An arginine on a loop of RaiA, a ribosome-associated translation inhibitor from Chitinophagaceae, sits at the center of the site recognized by this antibody Fv.

Target sequence: MKVNLKCLRFSPKEHLKEFVTEKVSKLERFDDKIISAEVTLSIQDGKHVDNKACDIRLVVPGNDLIVKKAATSFEAAILDNVETLQNLLNRKREKAVH

Starting heavy and light variable domains: VH: QVQLVQSGAEVKKPGSSVKVSCKASGGTLRNYDISWVRQAPGQGLEWMGWIIPAYRLTNYAQKFQGRVIITADESSNTAYMELNSLKSEDTAVYYCAKDRNNYDSSSSDDSNFYLDIWGQGTMVTVSS VL: DIVLTQTPLSLPVSLGDQASISCRSSQSLENEYGENQLHWYLQKPGQSPKLLIYKASNRASGVPDRFSGSGSGTDFTLKISRVEAEDLGVYFCSQDQGITPVTFGAGTKLELK

A model of the two together, with the target as the first chain:
């Protein structure tokens, strides 16, 4: 699975790039047919403490899975999105069994 | 070679709105951040806001928050700036400009936030 | 907002003179990669601004080498080694850190004595 990272109007530190790759790549454990993950990080306009946004689009056979979260840090938003995607992948597998 | 061509001059009454267009040629609008900058007669440059057309993400100067709307239409390769509730102090030349910002997925290390191509400007006159 | 203070506001010169324009920022413009996000634009009479120098010291394409930029952090300078008639106009410094509001200096008018 290829992990593509885009940061809108900022440059991520190396540890953040590594964090994204590490956490998002683990989604392969839940579905071996994932083609790629398109991760977009942005900082929303200034007044909110929860202004670190993470959008993840998983490219899978069928309909892509899309999750969006904002949090006080990118790491928190990424972890929340990864958890949500794990749940969605499990629900998709359960539907396919039926 | 990228060019930005703006709509023509406009004369407006106080309280009305103006919508200035900025058409990209020689390039694809979604690949650029577009800023809007104005200049009152005899005055300096004042940033109004930018848009990232590919993500429809905008950022507005606080002075214009609530009065300015910046949009982009990928099908016409055109960005727009709308300024509402016009006053005489809004009389200015309005410029669009693009930066060299790069959204390469494998490398986002370069911070190329400078305006390398400017439109010709659109004069907007607000008079009673 | 980051305030950029340009000095002087008017710079009378004779052709062939060296010219120097200062831009001071209310806070450091250096990012975590050591890049100073300070840019210079020239607006000739009746024209749109044009990019002259980006990231403090890099000349834009087509800019003659008589133009040079220097400085870091909060203090920046634009120099013209020998002023030519085509260099007359208003010079603006500008900063863009990505997310925070973009700002411009008030401008320096380079004009003949």

Numbering is sequential along each chain. Antibody residues are labeled heavy or light, and unlabeled residues belong to the target. All structures and outcomes here come from computation, not from experiment.

The arginine, R9, forms salt bridges with heavy D33, heavy D99 and light D96, and lies against heavy W50 and F113. Its neighbor L8 meets heavy I52, Y55, L57 and Y103. Each variant is built on the best design so far, called the baseline, and compared with it.

Changing heavy L to G at position 57, heavy D to G at position 109 and light Q to G at position 97 yields a binder predicted to grip the target far less firmly. In the baseline, heavy L57 rests on L8, heavy D109 hydrogen-bonds to S11 through its backbone and pairs with K17, and light Q97 grazes R9. The variant has no reliable pose. Glycine removes side chains and loosens loops, and either effect could be responsible.

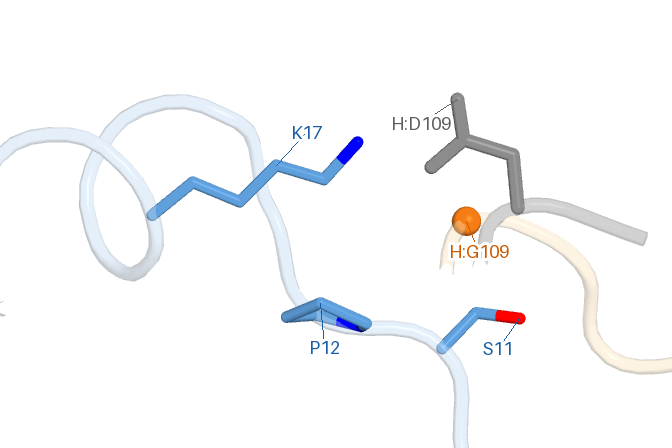
Heavy D to G at position 109 near S11, P12 and K17, with the old side chain gray, the new residue orange and target residues blue. Here and below, any dashes link polar atoms that lie close in one sampled model; some don't hold up in repeat predictions, and the text doesn't count them.

Replacing heavy Y with V at position 55 and heavy F with Y at position 113 produces weaker predicted binding. No dependable pose emerges. Valine may be too short to cover L8 and T40 as heavy Y55 does, while the added hydroxyl at heavy 113 may fit poorly beside R9.

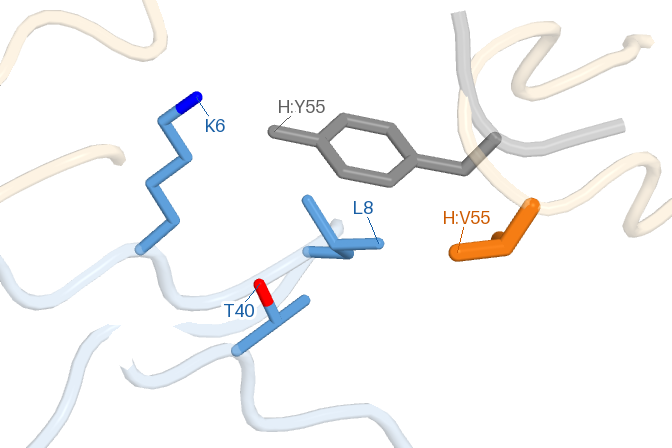
Heavy Y to V at position 55, with K6, L8 and T40.

Changing heavy F to M at position 113 and light Y to L at position 33 makes predicted binding stronger. The methionine, in CDR-H3, lies against R9 as the ring did. The leucine, in CDR-L1, keeps contact with S11 and trades a hydrogen bond to the P12 backbone for contact with K13, while light I99 leaves R9. This comparison cannot divide the credit, and both replacements enter the baseline.

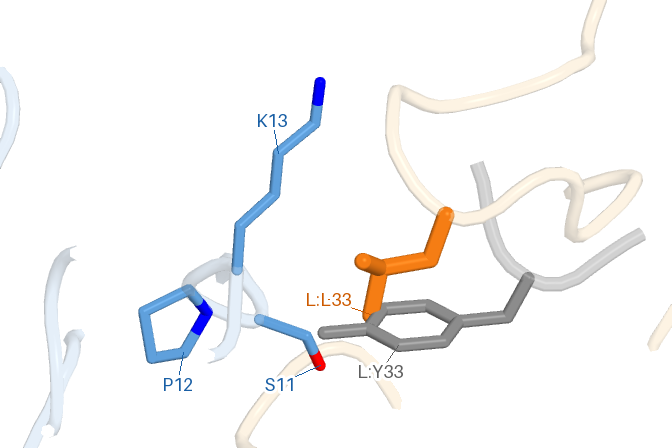
Light Y to L at position 33, with S11, P12 and K13.

After changing heavy L to M at position 57, Y to E at position 103 and S to Y at position 107, the binder is predicted to bind more loosely. Heavy M57 only skims L8, like the leucine in this baseline, and also brushes I43. Heavy Y107 exchanges a backbone hydrogen bond to K6 for contact with L5 and K17 and a hydrogen bond to T21, and heavy S106 and S108 gain backbone bonds with L5. Heavy E103, however, has no lasting target contact. Losing the tyrosine's cover over greasy L8 may outweigh the additions.

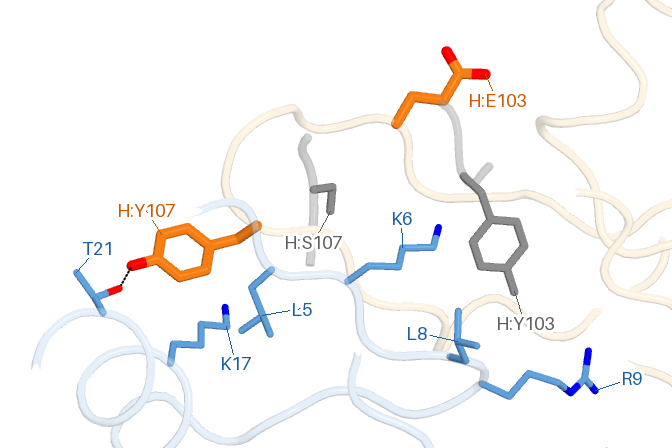
Heavy S to Y at position 107 and Y to E at position 103, with L5, K6, L8, R9, K17 and T21.

Changing heavy Y to D at position 55, heavy S to D at position 111 and light L to N at position 33 yields a binder expected to hold the target far less firmly. Its pose is uncertain. Heavy S111 normally sits against F10 and hydrogen-bonds to S11, and light L33 touches S11 and K13. Charges beside hydrophobic L8 and F10 are plausibly costly, though no replacement is tested alone.

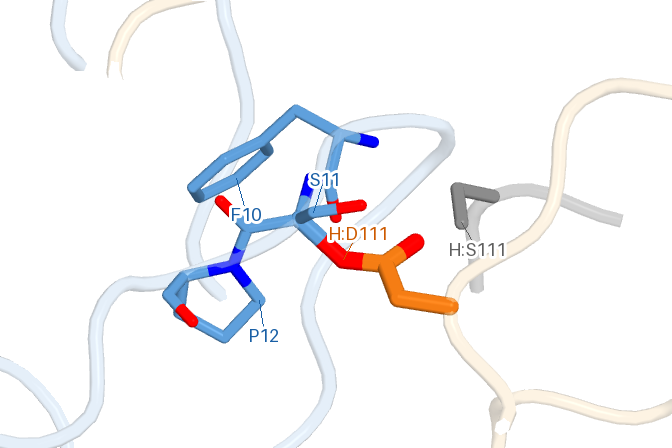
Heavy S to D at position 111, with F10, S11 and P12.

Returning heavy M to F at position 113 produces weaker predicted binding. Both side chains lie against R9, and light I99 even regains its R9 contact, so the contacts do not explain the loss. This single replacement does show that methionine is favored here, perhaps because a flexible chain adapts better to the arginine than a ring.

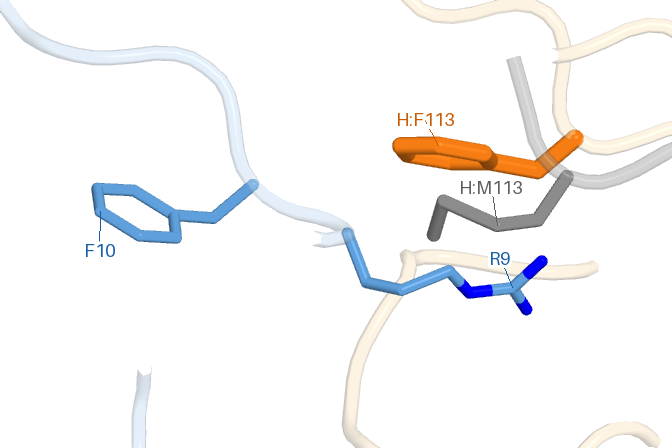
Heavy M to F at position 113, with R9 and F10.

Changing heavy D to Y at position 33 and S to N at position 111 makes predicted binding much weaker. The model finds no convincing pose. Tyrosine removes a salt bridge and may crowd R9, while asparagine may be too large for the serine's place beside F10 and S11.

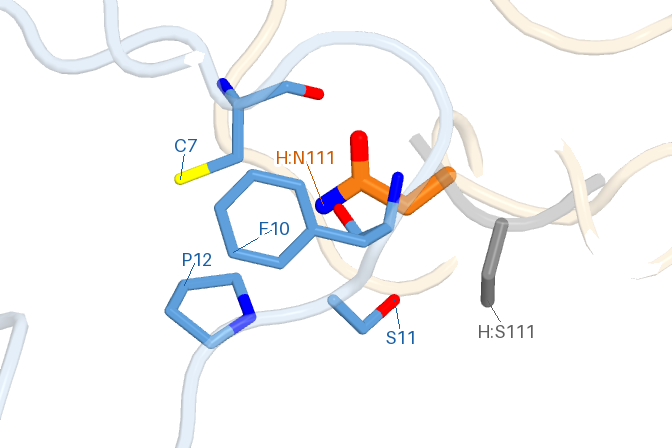
Heavy S to N at position 111, laid onto the baseline pose, with C7, F10, S11 and P12.

After changing light D to R at position 96, the binder is expected to bind far more loosely. This CDR-L3 aspartate forms a salt bridge with R9, and the variant has no trustworthy pose. Putting a bulky positive group where the target's own positive charge docks probably causes repulsion.

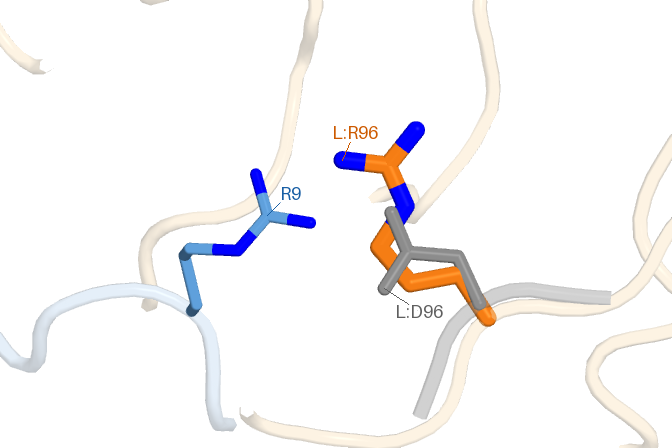
Light D to R at position 96, laid onto the baseline pose, with R9.

Changing heavy D to A at position 33, heavy S to W at position 106 and light L to Y at position 33 yields a binder predicted to grip more firmly. Heavy S106 only grazes K6, whereas tryptophan spreads across the strand residues N4, L5, K6, E38 and V39. Heavy A33 gives up the salt bridge and scarcely reaches R9. Light Y33 touches S11 and hydrogen-bonds to K17.

The pose also shifts: heavy Y55 leaves T40 and hydrogen-bonds to K6, heavy L57 settles on L8, and the heavy Y60 backbone bonds to D45. The broad tryptophan contact is a plausible source of the gain, but it is not isolated. All three replacements are carried forward, so the heavy D33 salt bridge is evidently dispensable in this combination.

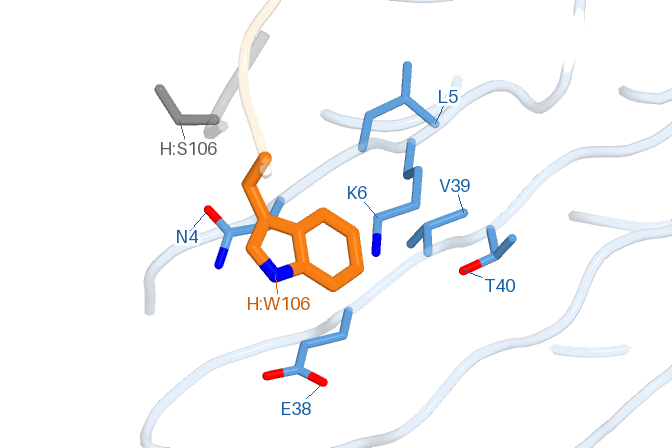
Heavy S to W at position 106, with N4, L5, K6, E38, V39 and T40.

Changing heavy Y to W at position 103, heavy S to I at position 105 and light D to N at position 96 produces much weaker predicted binding. No reliable pose results. Heavy Y103 covers L8 and R9 and hydrogen-bonds with K6 and the R9 backbone, a fit that a larger ring could upset, whereas heavy S105 hardly meets K6. Asparagine at light 96 removes a charge that pairs with R9, making it another suspect.

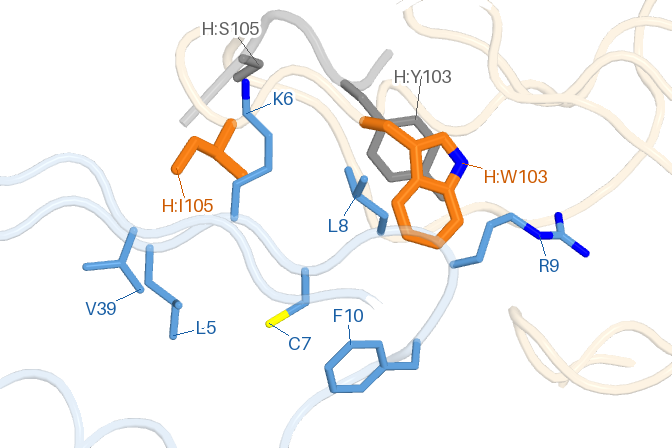
Heavy Y to W at position 103 and S to I at position 105, laid onto the baseline pose, with target residues L5 through F10 and V39.

Changing heavy N to H at position 59 makes predicted binding stronger. This CDR-H2 residue keeps its contact with D45 and adds a hydrogen bond to the I43 backbone, which the histidine ring may be better shaped to reach. Heavy Y55 regains T40. The gain comes despite losing the bond from heavy Y103 to the R9 backbone, the light E32 contact with K13 and the light Y33 bond to K17. Histidine joins the baseline.

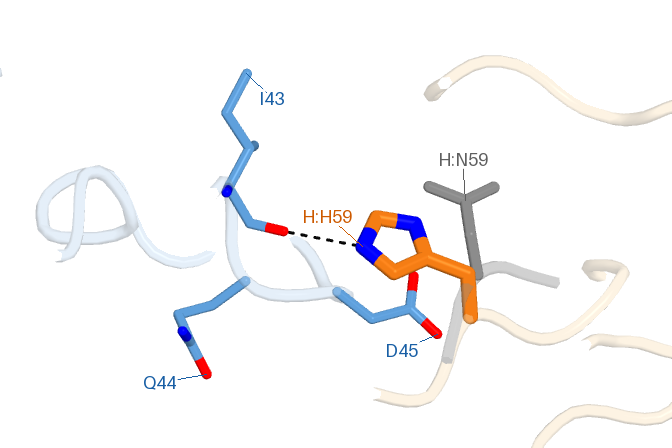
Heavy N to H at position 59, with I43, Q44 and D45.

After changing heavy L to N at position 57, heavy D to L at position 110 and light I to E at position 99, the binder is predicted to bind more loosely. Heavy N57 still meets L8, and heavy 110 remains marginal. Light E99 keeps I43 but swaps packing against R9 for a backbone hydrogen bond, with no salt bridge. Heavy Y103 and light Y33 recover their lost bonds, yet polar groups beside L8 and I43 may cost more than these repay.

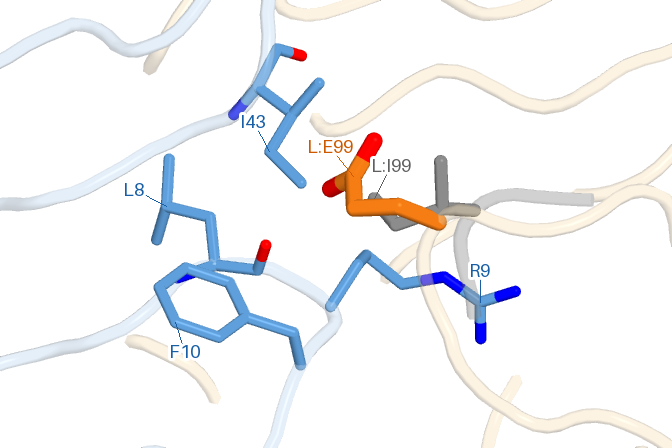
Light I to E at position 99, with L8, R9, F10 and I43.

Changing heavy H to L at position 59 yields a binder predicted to grip less firmly. Leucine touches D45, but its side chain cannot hydrogen-bond to the I43 backbone. Asparagine also lacks that bond in its model, which supports it as the reason histidine is preferred.

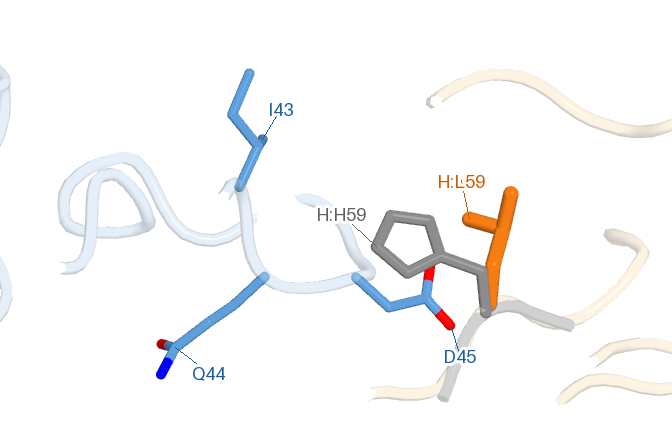
Heavy H to L at position 59, with I43, Q44 and D45.

Replacing heavy D with S at position 104 produces essentially unaltered predicted binding. Either residue only brushes K6, suggesting that this charge contributes little. Heavy D109 gains a salt bridge with K17 without evident benefit, and the baseline stays.

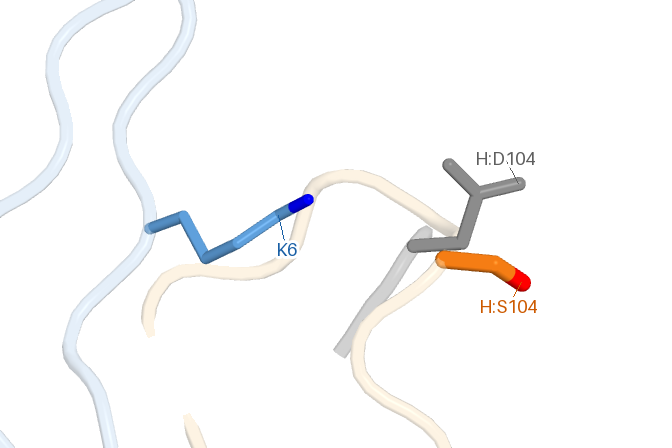
Heavy D to S at position 104, with K6.

Changing heavy D to M at position 110 makes predicted binding no different to speak of. The aspartate skims C7, F10 and S11, while methionine rests against R9, F10 and S11. Closer contact does not guarantee a gain, and the replacement is not kept.

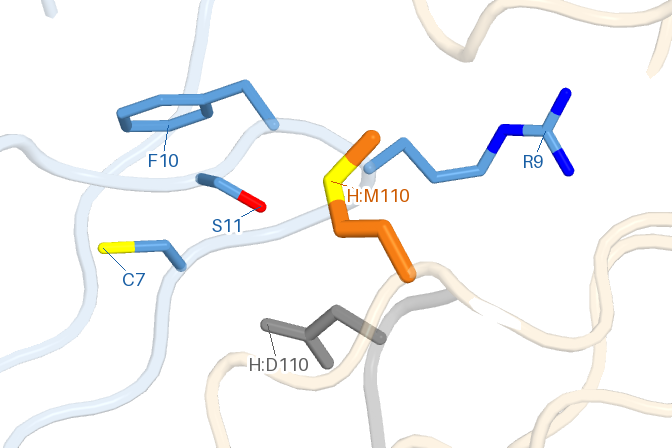
Heavy D to M at position 110, with C7, R9, F10 and S11.

The best design overall carries heavy A33, H59, W106 and M113, with the light chain back at its starting sequence. It is predicted to bind far better than the start, with a confidently modeled interface.

Final sequences: VH: QVQLVQSGAEVKKPGSSVKVSCKASGGTLRNYAISWVRQAPGQGLEWMGWIIPAYRLTHYAQKFQGRVIITADESSNTAYMELNSLKSEDTAVYYCAKDRNNYDSWSSDDSNMYLDIWGQGTMVTVSS VL: DIVLTQTPLSLPVSLGDQASISCRSSQSLENEYGENQLHWYLQKPGQSPKLLIYKASNRASGVPDRFSGSGSGTDFTLKISRVEAEDLGVYFCSQDQGITPVTFGAGTKLELK

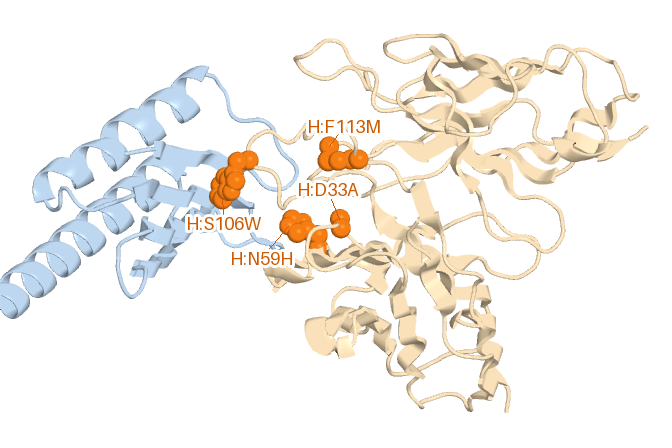
The final complex, with the target pale blue, the binder pale orange and side chains that differ from the start shown as orange spheres.

The predictions favor a pocket for R9 that combines negative charge, at light 96 and heavy 99, with a nonpolar lining from heavy W50, I52 and M113 and light I99. Methionine is preferred to phenylalanine at heavy 113, and heavy 33 can be small. Around L8, the best design retains heavy Y55, L57 and Y103. It extends the interface with a broad aromatic at heavy 106, over the strands bearing K6 and E38, and a histidine at heavy 59 that hydrogen-bonds to the I43 backbone.

The clearest thing to avoid is positive charge at light 96. Variants that put polar or charged groups beside L8, enlarge heavy S111 or introduce several glycines also fare poorly in the models, although always with multiple replacements at once. Heavy 104 and 110 tolerate some change but show no predicted gain.